Biochemist: Which surface of the target does this antibody Fv cover?

Structural biologist: A patch of loops, a short helix and neighbouring strand residues in the C-terminal part of a chitin-binding type-3 domain-containing protein. All the structures and outcomes here are computed, and none is measured.

Biochemist: The target sequence is MLYVGSTYPSNVAVGSKNAKAVFRGSTPQWAPPWQAGVRYTTGDIVRNNSGFYRCIADHNATSLEEPGIAGKTSWRYRWQTI

The starting design is VH: DVQLQESGPSLVKPSQTLSLTCSVTGDSEDLEGVSWIRKFPGNRLEYMGFVADDDLVHYNPSLKSRISITRDTSKNQYYLDLNSVTTEDTATYYCANLELEYWGQGTLVTVSA VL: DIVLTQSPATLSVTPGNSVSLSCRASQSVQNDLHWYQQKSHESPRLLIKYASQSSSGIPSRFSGSGSGTDFTLSINSVETEDFGMYFCQQSMRPPPTFGGGTKLEIK

Predicted starting complex, target first:
């Protein structure tokens, strides 16, 4: 997982553009932290709850869509674990 | 505790729209939306889709052109519409929460001329 | 869609004996596999969630095991109220899918 010191960065840039995710081979190393209130589209990658997730359906995120919540399966209609 | 109850017609003619209501009573604050599931003769279960309390929807791709799932926040009711039905849509229809933990009693809908 | 194959289709058992019901997934569902009981003219009742976690109020004679593609529901000392249909269901990938069921009947 990509850290700056002990901090998981909220953003990673390549030149003037923000990265959407960082991989080592097929293994994700960094993605933007998931946030409620954000509009996600299919293919977006986030980090949350010690995991990485790819958006599989366009949506406006609320707490109902928070990926990786234990005991909840509703987020799997929006997110696929990677 | 939450209670879910399906209601609607028990007989629908081919080519018509099947319309069902799921009424929710009790501690509905823990209910974050409603899923619809049907059980065909011969014990095959099919997940149909859901509407969440933030109006987010999902439809099984097998039904996507025919299905609509909606809700009325003021009535604590959730609705299923299935268009252009055929005899193959004869099934017992259930509503449940998103996690499929709490189920209604089910309602048998027969599609017959 | 992920296909869940349940076996056997019918299982005849004398009350007091123990049984195991199988569910096999066409691709890994990790631990996102759940078990339901459905008796005649009743709605499905969640027994086991996430492969091995007992749902609230479920007798301890019901237990689940497995991960990935192969899952088992075990019923120790079957009681007469246990007869009926048993379904597995995956929640790993939309759409959720169900197995074809195992009928547990009195021998």
């Amino acid at each position: 997982m990509l850290y700056v010191g002990s901090t998981y960065p909220s953003n990673v840039a390549v030149g003037s553009k923000n990265a959407k995710a960082v991989f080592r081979g097929s293994t994700p190393q960094w993605a933007p932290p998931w946030q409620a209130g954000v509009r996600y589209t299919t293919g977006d990658i986030v980090r949350n709850n010690s995991g990485f997730y790819r958006c599989i359906a366009d949506h406006n995120a609320t707490s109902l869509e928070e990926p990786g919540i234990a005991g909840k399966t509703s987020w799997r209609y929006r997110w696929q674990t990677i | 505790d939450v209670q879910l109850q399906e209601s609607g017609p028990s007989l629908v003619k081919p080519s018509q729209t099947l319309s069902l209501t799921c009424s929710v009573t009790g501690d509905s604050e823990d209910l974050e939306g409603v899923s619809w599931i049907r059980k065909f003769p011969g014990n095959r279960l099919e997940y149909m889709g859901f509407v969440a309390d933030d109006d987010l929807v999902h439809y099984n791709p097998s039904l996507k052109s025919r299905i609509s799932i909606t809700r009325d926040t003021s009535k604590n009711q959730y609705y299923l519409d299935l268009n252009s039905v055929t005899t193959e849509d004869t099934a017992t229809y259930y509503c449940a929460n998103l996690e499929l933990e709490y189920w209604g009693q089910g309602t048998l809908v027969t599609v017959s001329a | 869609d992920i296909v869940l194959t349940q076996s056997p289709a019918t299982l005849s058992v004398t009350p007091g004996n123990s049984v195991s019901l199988s569910c096999r997934a066409s691709q890994s569902v990790q631990n996102d596999l759940h078990w339901y009981q459905q008796k005649s003219h009743e709605s499905p009742r969640l027994l086991i969630k996430y492969a091995s976690q007992s749902s609230s109020g479920i007798p301890s004679r019901f237990s689940g095991s497995g991960s990935g593609t192969d899952f088992t529901l075990s019923i120790n000392s079957v009681e007469t109220e246990d007869f009926g249909m048993y379904f597995c269901q995956q929640s790993m990938r939309p759409p959720p899918t169900f197995g074809g069921g195992t009928k547990l009947e009195i021998k």

Numbering runs sequentially along each chain, and binder residues carry a VH or VL label. Is VH D54L, in CDR-H2, an improvement on the start?

Structural biologist: No, it's a predicted step backward, so the start remains the best design so far. The mutation replaces a carboxylate with a hydrophobic branch, but neither design settles into a reliable pose, so contacts can't explain the result.

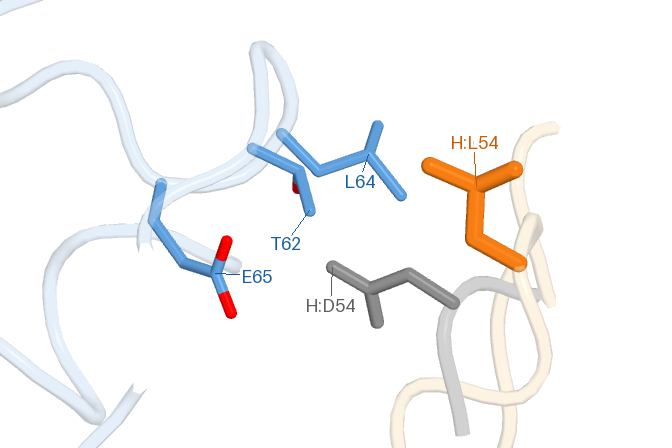
VH D54L near target T62, L64 and E65, with the old side chain gray, the new one orange and target residues blue. Each close-up shows one of several predicted models, with close polar atoms joined by dashes; the description keeps to bonds found in a majority of the models.

Biochemist: Is binding lower or higher after VL Y50F, in CDR-L2?

Structural biologist: Predicted higher, and this becomes the best design so far. A credible pose emerges, with VL F50 resting against target G71 and T73. Only a hydroxyl is removed, so this spot may prefer a plain nonpolar ring, though there is no dependable earlier pose to compare.

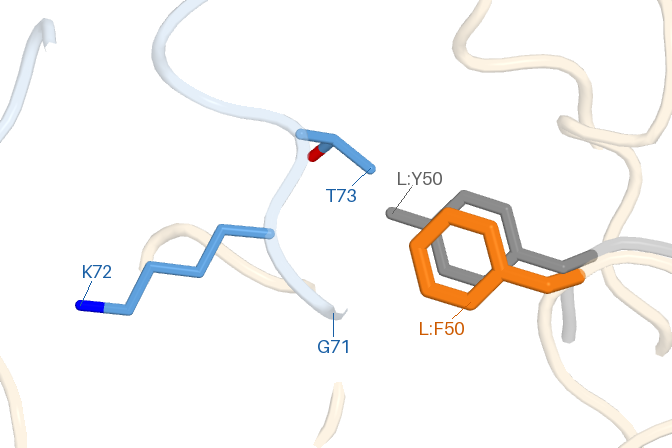
VL Y50F beside target G71, K72 and T73.

Biochemist: What does VL F50D do to complex formation?

Structural biologist: It's predicted to be disfavoured, so VL F50 stays. The ring's contacts with target G71 and T73 give way to an uncertain pose. A short, charged aspartate is probably a poor cover for the backbone exposed at a glycine.

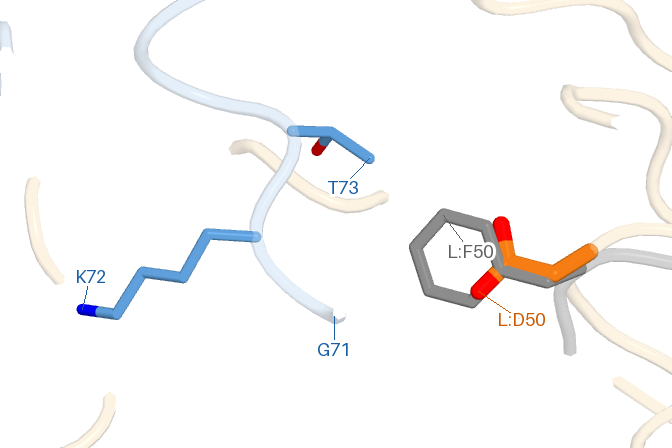
VL F50D with target G71, K72 and T73.

Biochemist: Quick check on VL Q30S, in CDR-L1: gain, loss or wash?

Structural biologist: A predicted wash, and it isn't kept. The glutamine only grazes target R76, and the shorter serine makes no consistent contact. VH E99 picks up a hydrogen bond to target S74, without changing the overall result.

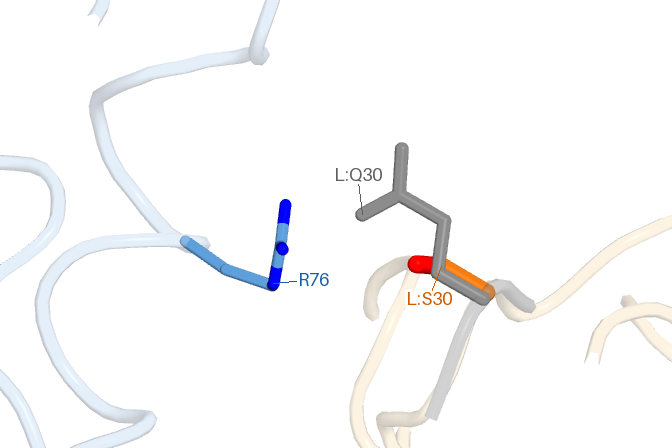
VL Q30S and target R76.

Biochemist: Does VL D32Y, in the same loop, beat the best design so far?

Structural biologist: No, it's predicted to be on par, so the aspartate stays. VL D32 forms a salt bridge with target R76, whereas tyrosine lies against T73 and R76. Packing may simply be standing in for the charge pair.

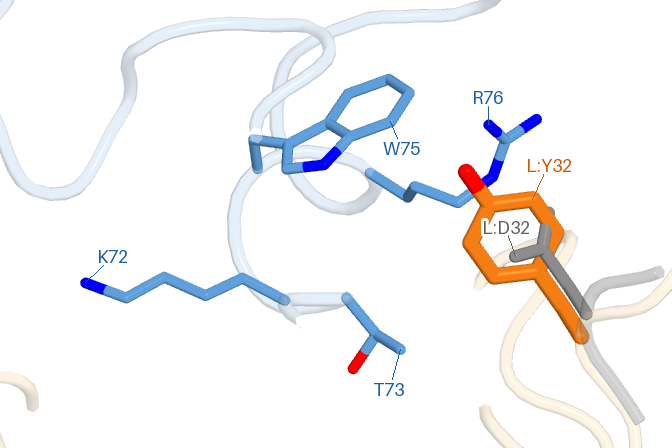
VL D32Y among target K72, T73, W75 and R76.

Biochemist: Does binding rise or fall with VL P96A, in CDR-L3?

Structural biologist: Neither; the prediction is essentially the same, and we keep proline. Its ring sits against target Y77, which alanine only brushes. New packing of VL D32 on target R76 and VL P94 on target I56 may make up the difference.

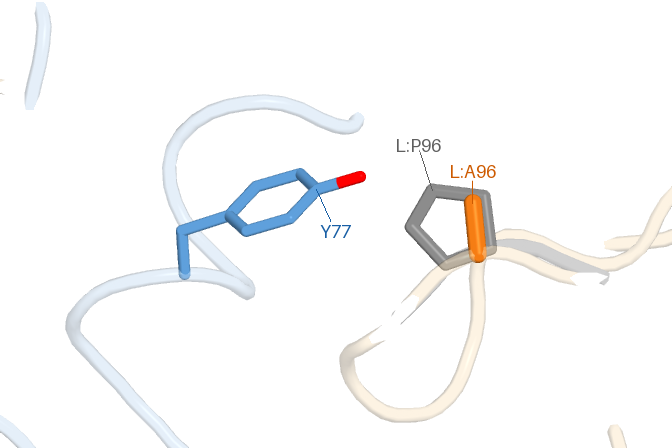
VL P96A next to target Y77.

Biochemist: How should VL D32N affect complex formation?

Structural biologist: It's predicted to leave it unaffected, and the mutation is set aside. The neutral amide gives up the salt bridge and makes only slight contact with target R76. As with tyrosine, losing the charge costs little, so that bridge looks dispensable.

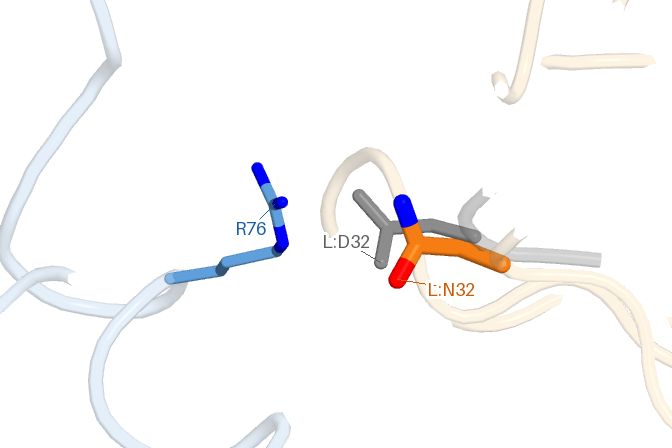
VL D32N facing target R76.

Biochemist: And VH V57Q, in CDR-H2: gain, loss or wash?

Structural biologist: A wash in the prediction, so valine remains. VH V57 makes a backbone hydrogen bond with target R78, while glutamine has no lasting target contact. That bond seems to contribute little.

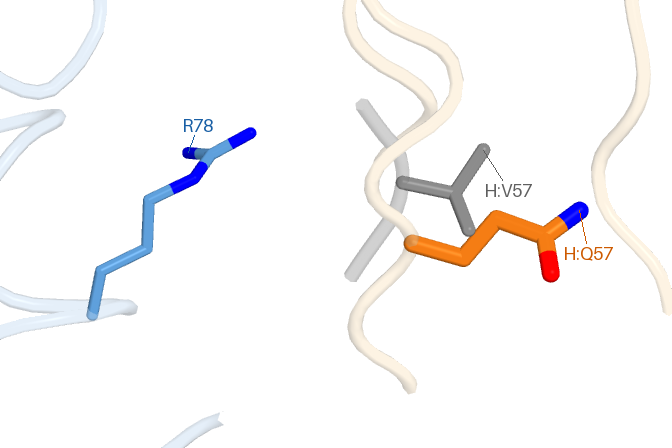
VH V57Q near target R78.

Biochemist: Is VH A52S, also in CDR-H2, an improvement?

Structural biologist: No, it's computed to be level, and alanine stays. Both small side chains just skim target L64, so an added hydroxyl appears tolerated. The hydrogen bond from VH E99 to target S74 shows up again, with no net benefit.

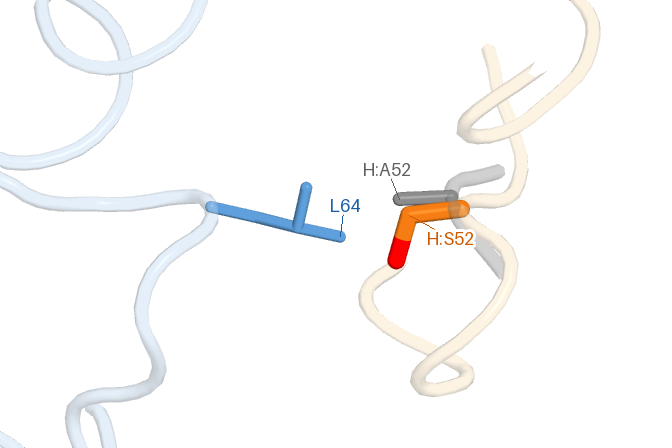
VH A52S beside target L64.

Biochemist: Is binding lower or higher after VL P96E?

Structural biologist: Predicted lower, so it's dropped. Glutamate keeps proline's packing on target Y77 and adds a hydrogen bond to it. Elsewhere, VH D54 gains a salt bridge with target R78, and VL D32 and VL P94 pack on target R76 and I56. But CDR-H2 loses contacts: VH D54 with target T62, VH L56 with target E65, and VH V57 with target R78. Those losses, or the cost of partly burying a charge, may outweigh the gains.

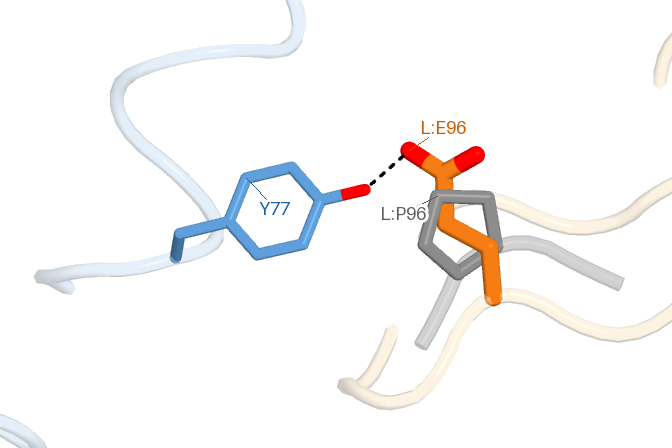
VL P96E with target Y77.

Biochemist: What do you expect of VL P96T for complex formation?

Structural biologist: It's predicted to be favoured, and joins VL Y50F in the best design so far. Threonine touches target Y77 more lightly than proline does. VH L56 shifts from target R78 to H59, and VH E99 hydrogen-bonds to target S74. That bond also appears in rounds with no gain, and alanine loosens the Y77 contact without benefit, so the contacts don't fully explain this.

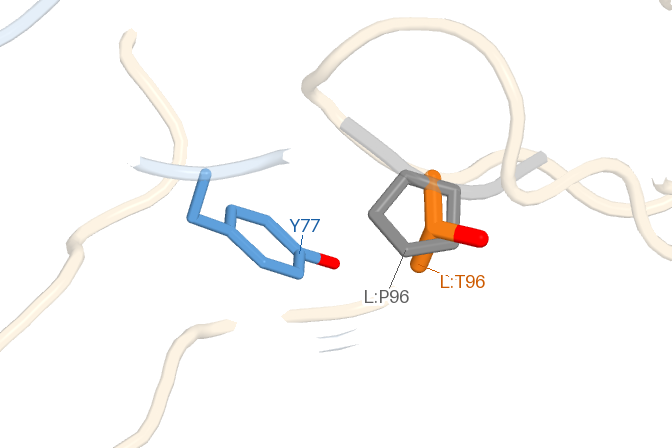
VL P96T alongside target Y77.

Biochemist: Gain, loss or wash for VH D54T?

Structural biologist: A predicted loss, so aspartate is retained. VH D54 hydrogen-bonds to target T62 and packs against T62 and L64, although it sits near the like-charged E65. Threonine removes that repulsion but keeps only the T62 packing, and VH L56 slips from target H59 back to R78. The lost contacts apparently matter more than the charge relief.

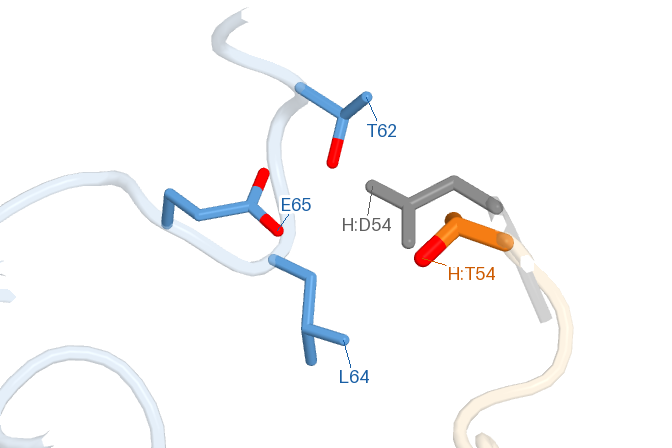
VH D54T near target T62, L64 and E65.

Biochemist: Does VH A52V improve on the best design so far?

Structural biologist: No, it's a large predicted step backward, and alanine stays. Its light contact with target L64 is replaced by a model with no trustworthy pose. Since serine is tolerated, I suspect there is too little room for a branched side chain.

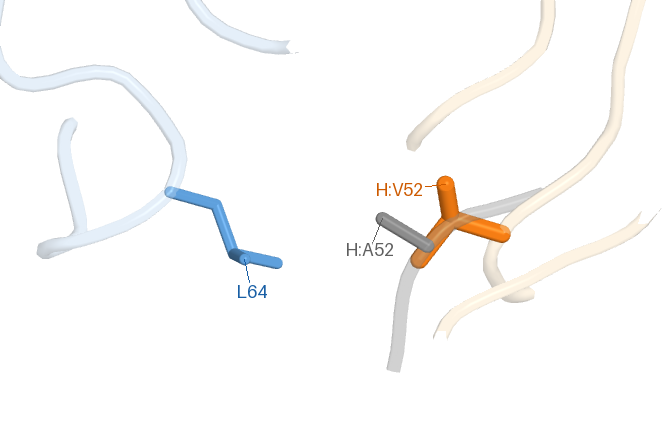
VH A52V next to target L64.

Biochemist: Does binding go up or down with VH D54Y?

Structural biologist: Down, by prediction, so we keep VH D54. Tyrosine still packs against target T62 and L64, but the hydrogen bond to T62 goes. VH L56 trades target H59 for L64, VH V57 loses its bond to target R78, and VH E99 comes off target K72. With leucine and threonine also faring worse, aspartate's hydrogen bond may help seat this loop.

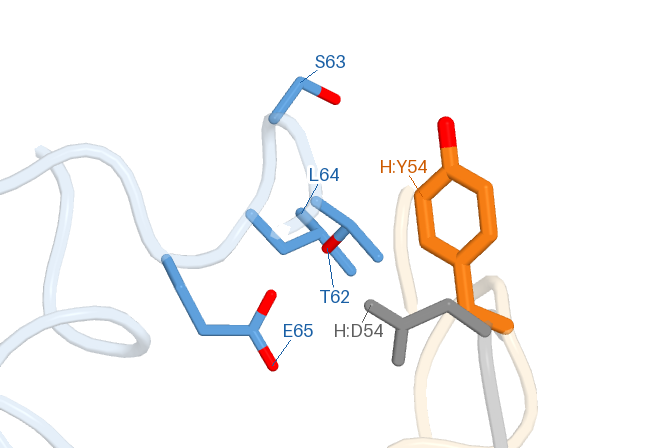
VH D54Y among target T62, S63, L64 and E65.

Biochemist: How does VL M92W, in CDR-L3, bear on complex formation?

Structural biologist: The prediction favours it, and it's carried into the best design so far. Methionine hardly reaches target R76, while tryptophan packs against it. A broad indole suits arginine's flat guanidinium group, so a cation–π interaction is plausible.

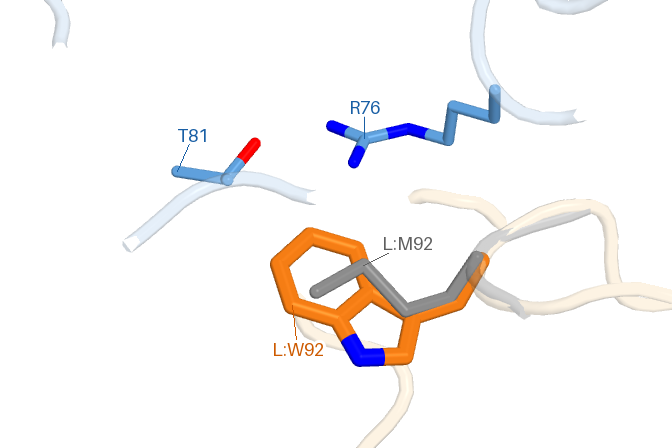
VL M92W with target R76 and T81.

Biochemist: And VH L56F, in CDR-H2: gain, loss or wash?

Structural biologist: A predicted gain, and it's kept. Leucine contacts target H59 and E65, whereas phenylalanine lies against A57, H59 and R78. VH D54 moves clear of target E65 and forms a salt bridge with R78, while VH V57 loses its backbone bond there. The ring's fit and the better charge pairing probably both help.

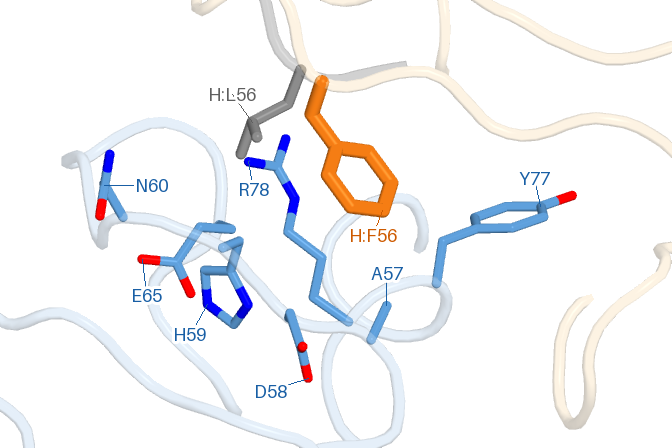
VH L56F amid target A57, D58, H59, N60, E65, Y77 and R78.

Biochemist: Which design comes out best overall?

Structural biologist: The one combining VL Y50F, VL P96T, VL M92W and VH L56F. Its predicted binding is far better than the start's, though confidence in the interface is only moderate.

Its sequence is VH: DVQLQESGPSLVKPSQTLSLTCSVTGDSEDLEGVSWIRKFPGNRLEYMGFVADDDFVHYNPSLKSRISITRDTSKNQYYLDLNSVTTEDTATYYCANLELEYWGQGTLVTVSA VL: DIVLTQSPATLSVTPGNSVSLSCRASQSVQNDLHWYQQKSHESPRLLIKFASQSSSGIPSRFSGSGSGTDFTLSINSVETEDFGMYFCQQSWRPPTTFGGGTKLEIK

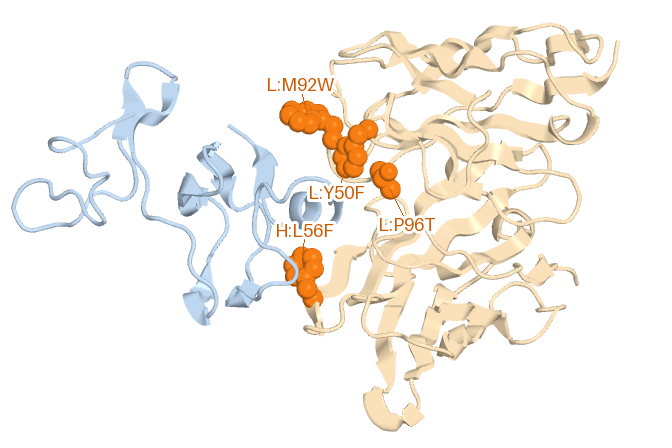
The whole final complex, with the target pale blue, the binder pale orange and side chains that differ from the start as orange spheres.

Biochemist: So what does this target want from a binder?

Structural biologist: The predictions favour aromatic rings at three places: VL F50 over target G71, K72 and T73, VL W92 against target R76, and VH F56 against target A57, H59 and R78. They also favour aspartate at VH 54, which hydrogen-bonds to target T62 and pairs with R78, a small residue at VH 52, and threonine at VL 96.

Other contacts are modelled but untested by mutation. VH E99 hydrogen-bonds to target T73 and S74, and VH E32 forms a salt bridge with target K72. VH Y47, VH F50, VH H58 and VL P94 surround target Y77, while VH L98 and VL S91 pack on target S74 and T73, respectively.

VL 30, VL 32 and VH 57 tolerate the substitutions tried. The predictions argue against aspartate or tyrosine at VL 50, glutamate at VL 96, leucine, threonine or tyrosine at VH 54, and especially valine at VH 52.